Q: The target is a CBS domain-containing protein from Rhodospirillales, possibly just one domain of it, and the binder is a nanobody.

Target sequence: MLISGVLAYKGHKIYEISPGASLREAASLLLEKNIGAVICSDGSGGIVGILSERDIARAFARMGTDMIALSVADAMSRDVVACAADDHVEEILEIMTETRCRHIPVVKDGEVLGLVSIGDLVKASKRST

Starting nanobody: QVQLVESGGGLVQAGGSLRLSCAASGRGAGRFDMAWFRQAPGKEREFVAAVYKFRDIEYADSVKGRFTISRDNAKNTVFLQMNSLKPEDTAVYYCAAFYLTLGPVTEEQAAYWGQGTQVTVSS

Where does the nanobody sit?

A: On a stretch of target loop from R78 to D87, flanked by nonpolar side chains and a helix bearing the acidic E91, E94 and E98. All structures and effects on binding here are computed predictions, not measurements. Numbering is sequential along each chain. Each mutant is made from the reference, the best design so far.

Q: If the starting design acquires F54V/L100H, which way does binding move?

A: Downward, by prediction. Binder F54 in CDR2 rests against target A82, C83, A84 and V107, while L100 in CDR3 shares a backbone hydrogen bond with target A82. The mutant has no reliable pose. Valine may be too small for that patch, but the edits' effects cannot be separated here.

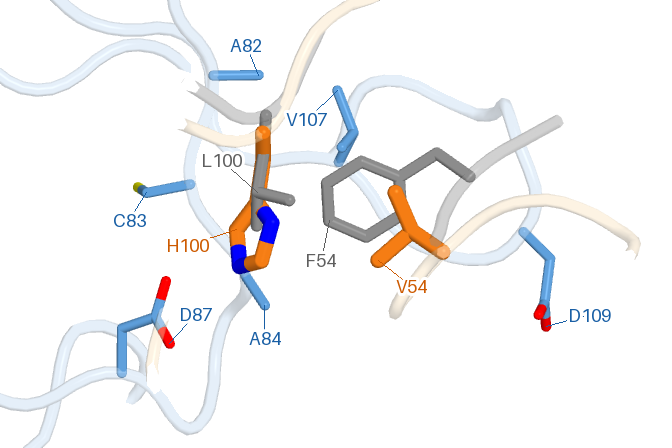
F54V/L100H near target A82, C83, A84 and V107, with old side chains gray, new ones orange and target residues blue. The close-ups each come from a single predicted structure, whose polar contacts are dashed; the text follows the consensus of the predictions, so the two can differ.

Q: Following Y99W/Q109D, how does the binder compare with the reference?

A: It is predicted to bind far worse, and its placement is uncertain. In CDR3, Y99 lies against target V81, I95 and T99 and hydrogen-bonds to E98; binder Q109 hydrogen-bonds to target D79. Tryptophan may crowd the first site, and aspartate may repel D79.

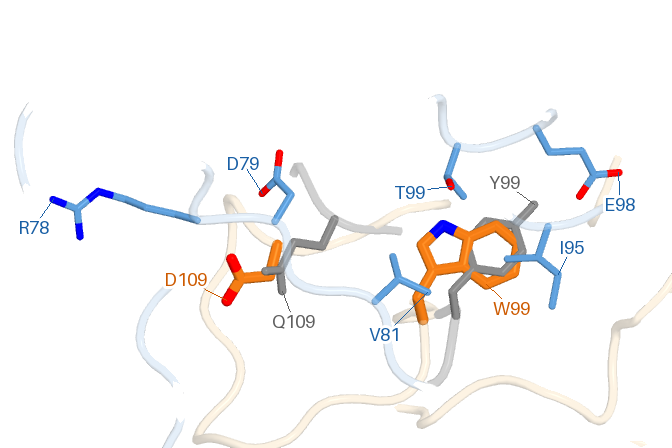
Y99W/Q109D with target D79, V81, I95, E98 and T99.

Q: Could Q109N weaken the interaction?

A: Yes, the predicted loss is large. Asparagine keeps the amide but is one carbon shorter, so it may fall short of target D79, though there is no trustworthy pose to confirm that.

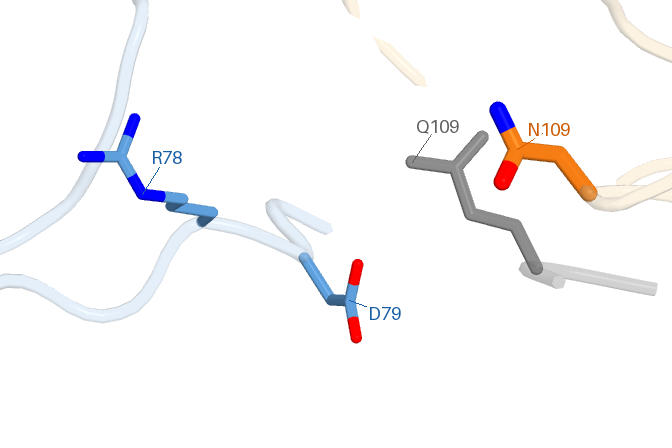
Q109N beside target R78 and D79.

Q: Where would F54Y/L102Q take binding?

A: Sharply downward in the prediction, with no settled pose. Binder L102 in CDR3 nestles against target I47, A82 and V107, sharing a nonpolar patch with binder F54. Both edits add polar groups, which may be costly to bury there.

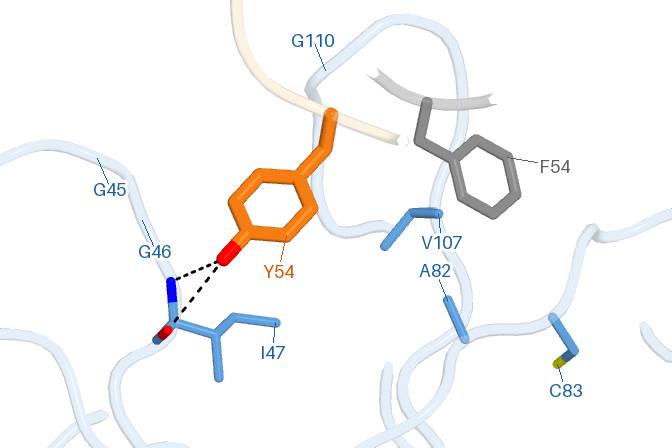
F54Y with target I47, A82, C83 and V107.

Q: How does F54Y/Q109L compare with the reference?

A: Its computed binding is far worse. Leucine cannot make glutamine's side-chain hydrogen bond to target D79, and tyrosine again adds a hydroxyl to a packed ring. The new contacts are uncertain, and either edit could be responsible.

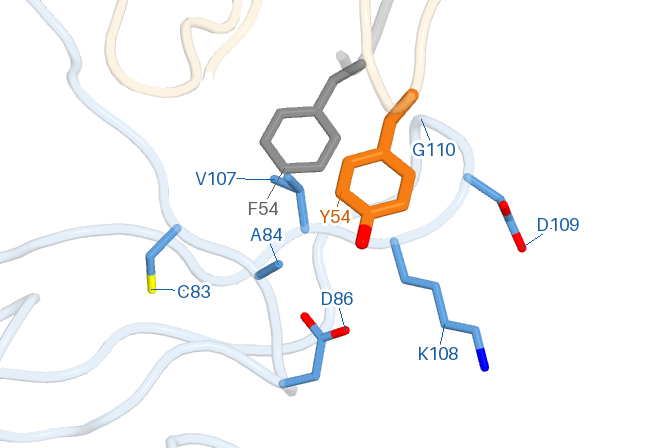
F54Y with target C83, A84, D86 and V107.

Q: Could F98H loosen the complex?

A: Yes, it is expected to weaken binding, and the pose becomes unreliable. Binder F98 in CDR3 has no lasting contact with the target, so contacts do not explain this.

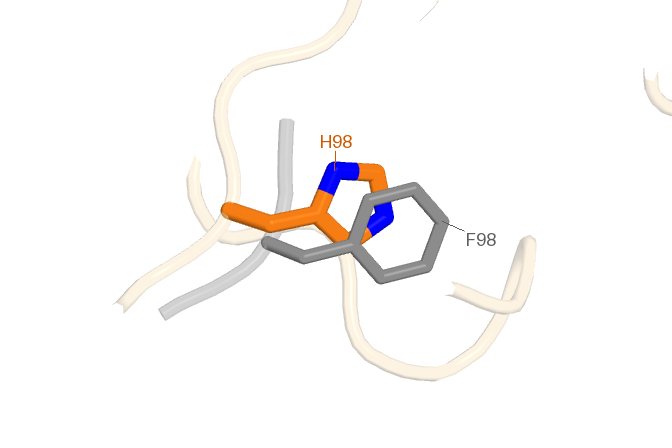
F98H, with no target residue near enough to draw.

Q: Suppose the reference acquires L100I. Which way does binding go?

A: Steeply down, by prediction. Binder L100 holds target A82 through its backbone. Isoleucine branches right beside the backbone and might distort that pairing, although the mutant gives no dependable structure to check.

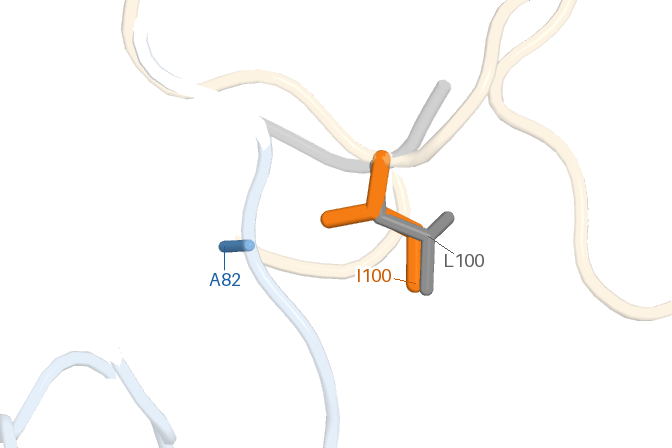
L100I beside target A82.

Q: How does the binder fare after F54Y/L100F?

A: It is modelled as binding far worse, without a clear placement. The larger side chains might disturb the packing and backbone bond around target A82. Every mutant so far containing F54Y fares badly, but each carries a second edit.

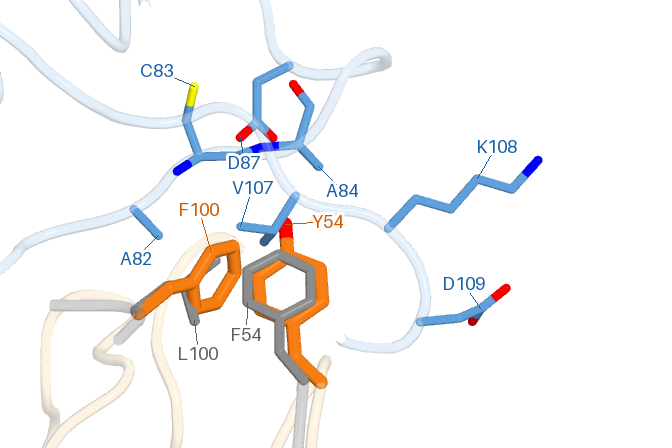
F54Y/L100F near target A82, C83, A84 and V107.

Q: Could L100H alone weaken the interaction?

A: Unlikely; it is predicted to strengthen it greatly, and this mutant becomes the reference. H100 keeps the backbone bond to target A82. Nearby, binder L102 gains both a backbone hydrogen bond and packing with target V80, and binder Y99 now also leans on target E98. Histidine may help CDR3 settle along the target loop. This also points to F54V as the liability in F54V/L100H.

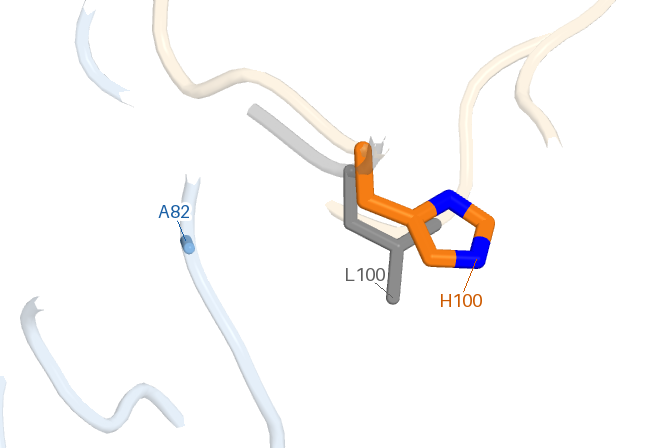
L100H beside target A82.

Q: With H100 in place, which way would Y99F move binding?

A: Downward, the prediction says. The ring still touches target V81, I95, E98 and T99, but the hydrogen bond to E98 goes with the hydroxyl, suggesting that this bond matters.

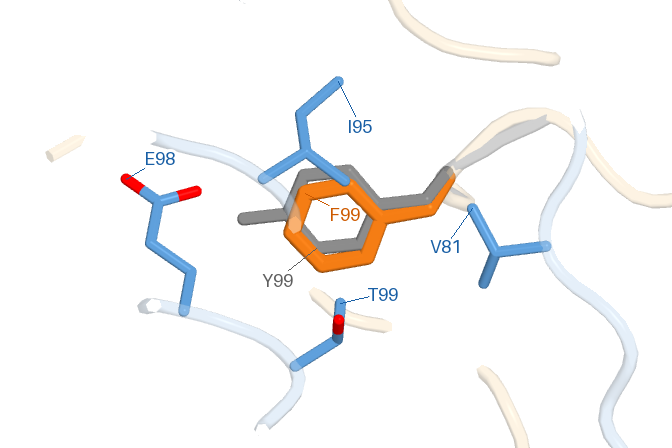
Y99F among target V81, I95, E98 and T99.

Q: Following F98H/G103V, how does the binder compare?

A: It is predicted to bind far better, so both edits join L100H in the reference. In CDR3, G103 makes no consistent contact with the target, whereas V103 presses against target V48 and V80. Binder L102 trades target I47 for P105, and binder K53 loses a salt bridge to target D87. H98, like F98, makes no lasting contact. The added nonpolar packing is a plausible cause, especially as F98H alone hurts the starting design, but no mutant isolates G103V.

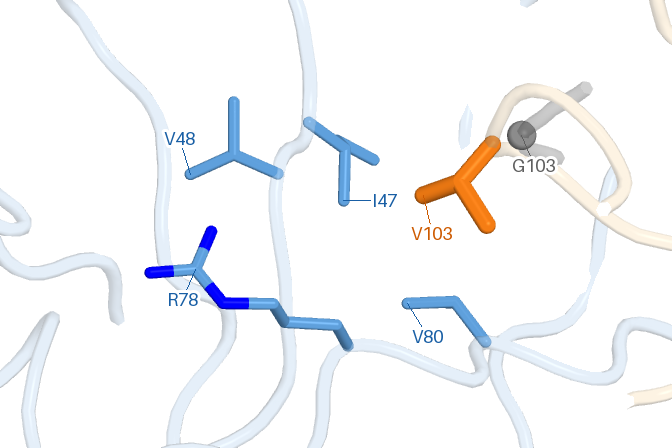
G103V with target I47, V48, R78 and V80.

Q: Could R31Y weaken this reference's binding?

A: Yes, weaker binding is expected. In the reference, R31 of CDR1 forms a salt bridge with target E94. Tyrosine instead lies against target E91 and I95, and binder H98 gains a hydrogen bond to target D79. These apparently do not replace a positive charge beside an acidic helix.

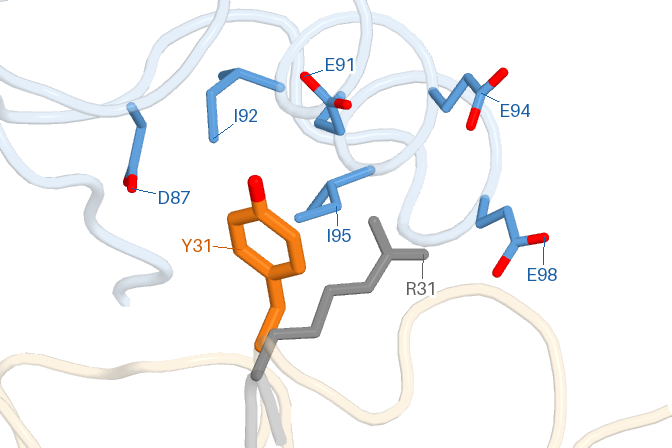
R31Y near target E91, E94 and I95.

Q: Which direction would binding take with F54S/Y99F?

A: Far downward, as computed, and the pose is uncertain. Serine is small and polar, so it probably cannot cover target A82, C83, A84 and V107 as binder F54 does. Y99F again removes the hydroxyl that bonds to target E98, so both edits may contribute.

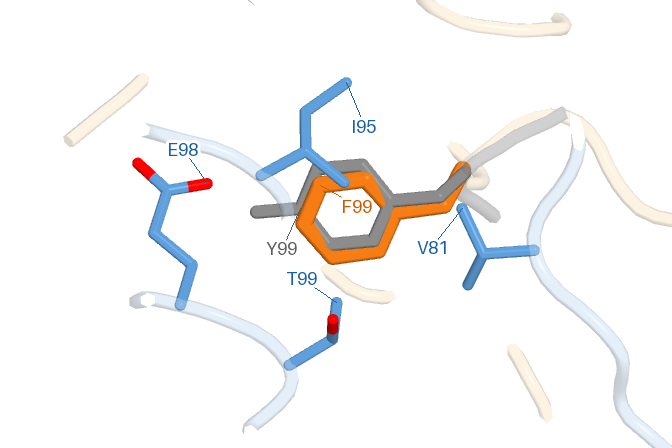
Y99F with target V81, I95, E98 and T99.

Q: How does R31S/Q109T stand against the reference?

A: Its predicted binding is far worse. Serine swaps the salt bridge with target E94 for a hydrogen bond to E91. Binder Q109 rests against target D79 in this reference, and the shorter threonine only grazes it. Binder R27 gains a salt bridge to target E98, but binder V103 loses target V48. Lost charge and lost reach may both contribute.

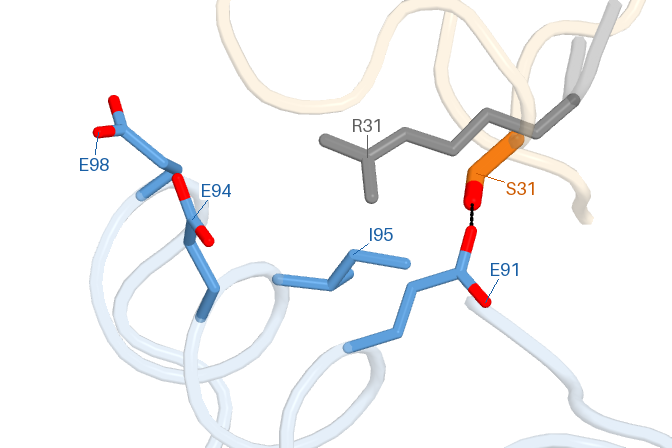
R31S near target E91, E94, I95 and E98.

Q: Could H100M/L102M weaken the interaction?

A: Yes, a large loss is predicted. Both backbone bonds survive, from binder M100 to target A82 and from binder M102 to target V80. M102 still lies against target V80, A82 and V107, exchanging P105 for I47. Such modest changes do not explain the size of the drop, though flexible methionines might hold CDR3 less firmly.

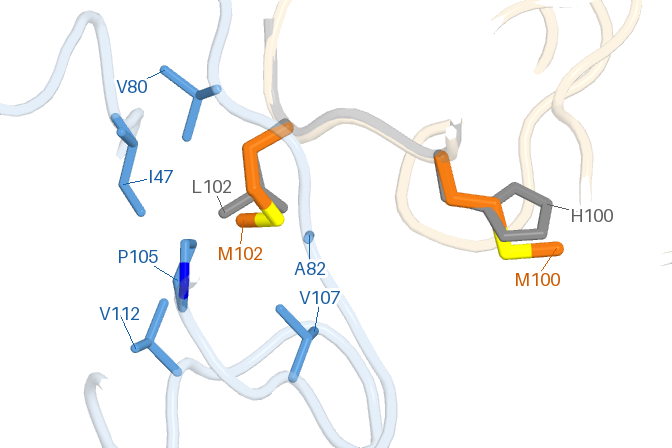
H100M/L102M with target I47, V80, A82, P105 and V107.

Q: If the reference acquires Y99Q, where does binding go?

A: Down, according to the prediction. Glutamine still touches target V81 and I95, but loses the packing against E98 and T99 and the hydrogen bond to E98. A polar tip alone seems a poor substitute for tyrosine's reach and broad ring.

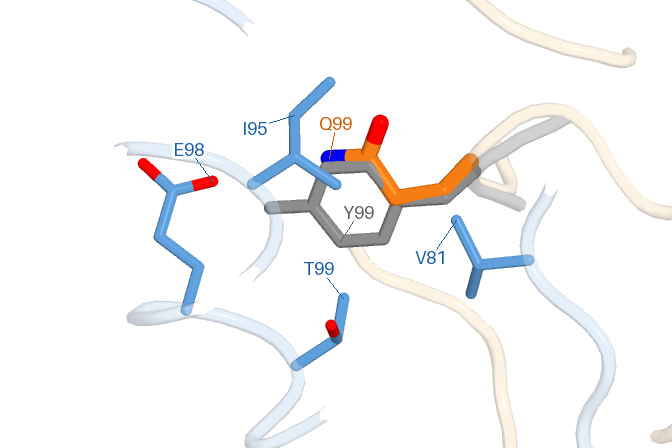
Y99Q among target V81, I95, E98 and T99.

Q: Following Y99G/L102I, how does the binder compare?

A: It is expected to bind far worse, with no dependable placement. Glycine removes the whole side chain that meets target V81, I95, E98 and T99. Isoleucine branches next to the backbone that pairs with target V80 and might fit less well, but its share of the loss is unknown.

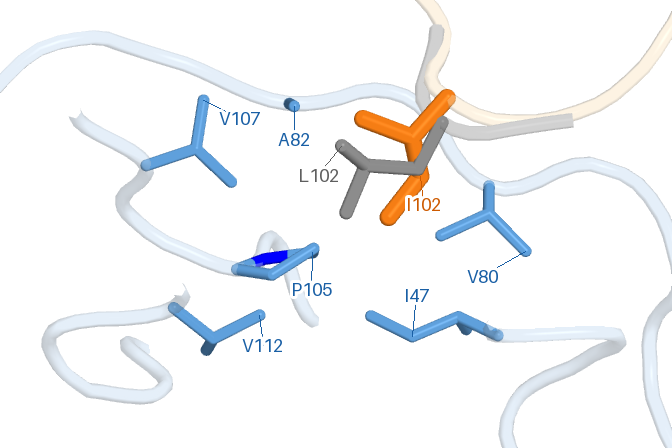
L102I with target I47, V80, A82, P105 and V107.

Q: Which design comes out best overall?

A: The one carrying F98H/L100H/G103V. It is predicted to bind far better than the start, and its interface is modelled with confidence.

Final nanobody: QVQLVESGGGLVQAGGSLRLSCAASGRGAGRFDMAWFRQAPGKEREFVAAVYKFRDIEYADSVKGRFTISRDNAKNTVFLQMNSLKPEDTAVYYCAAHYHTLVPVTEEQAAYWGQGTQVTVSS

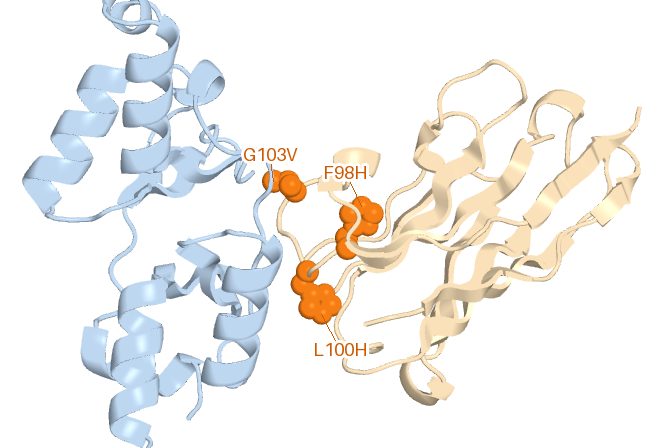
The final complex, with the target pale blue, the binder pale orange and the side chains changed by F98H/L100H/G103V as orange spheres.

Q: What does this target want from a binder?

A: The predictions favor a CDR3 that pairs its backbone with target V80 and A82, with histidine at binder position 100. Around that pairing they favor nonpolar side chains: binder F54 on target A82 to A84 and V107, binder L102 on target V80, A82, P105 and V107, and binder V103, seen only together with H98, on target V48 and V80. Binder position 99 does best with tyrosine, whose ring packs while its hydroxyl bonds to target E98. Binder R27 and R31 supply positive charge for target E94, and binder Q109 has the length to reach target D79.

They disfavor shrinking binder F54, removing the hydroxyl or ring of Y99, placing isoleucine at 100, neutralizing R31 and shortening Q109. Polar groups at binder positions 54 and 102, and methionines at 100 and 102, also look unfavorable, though that evidence comes only from paired edits.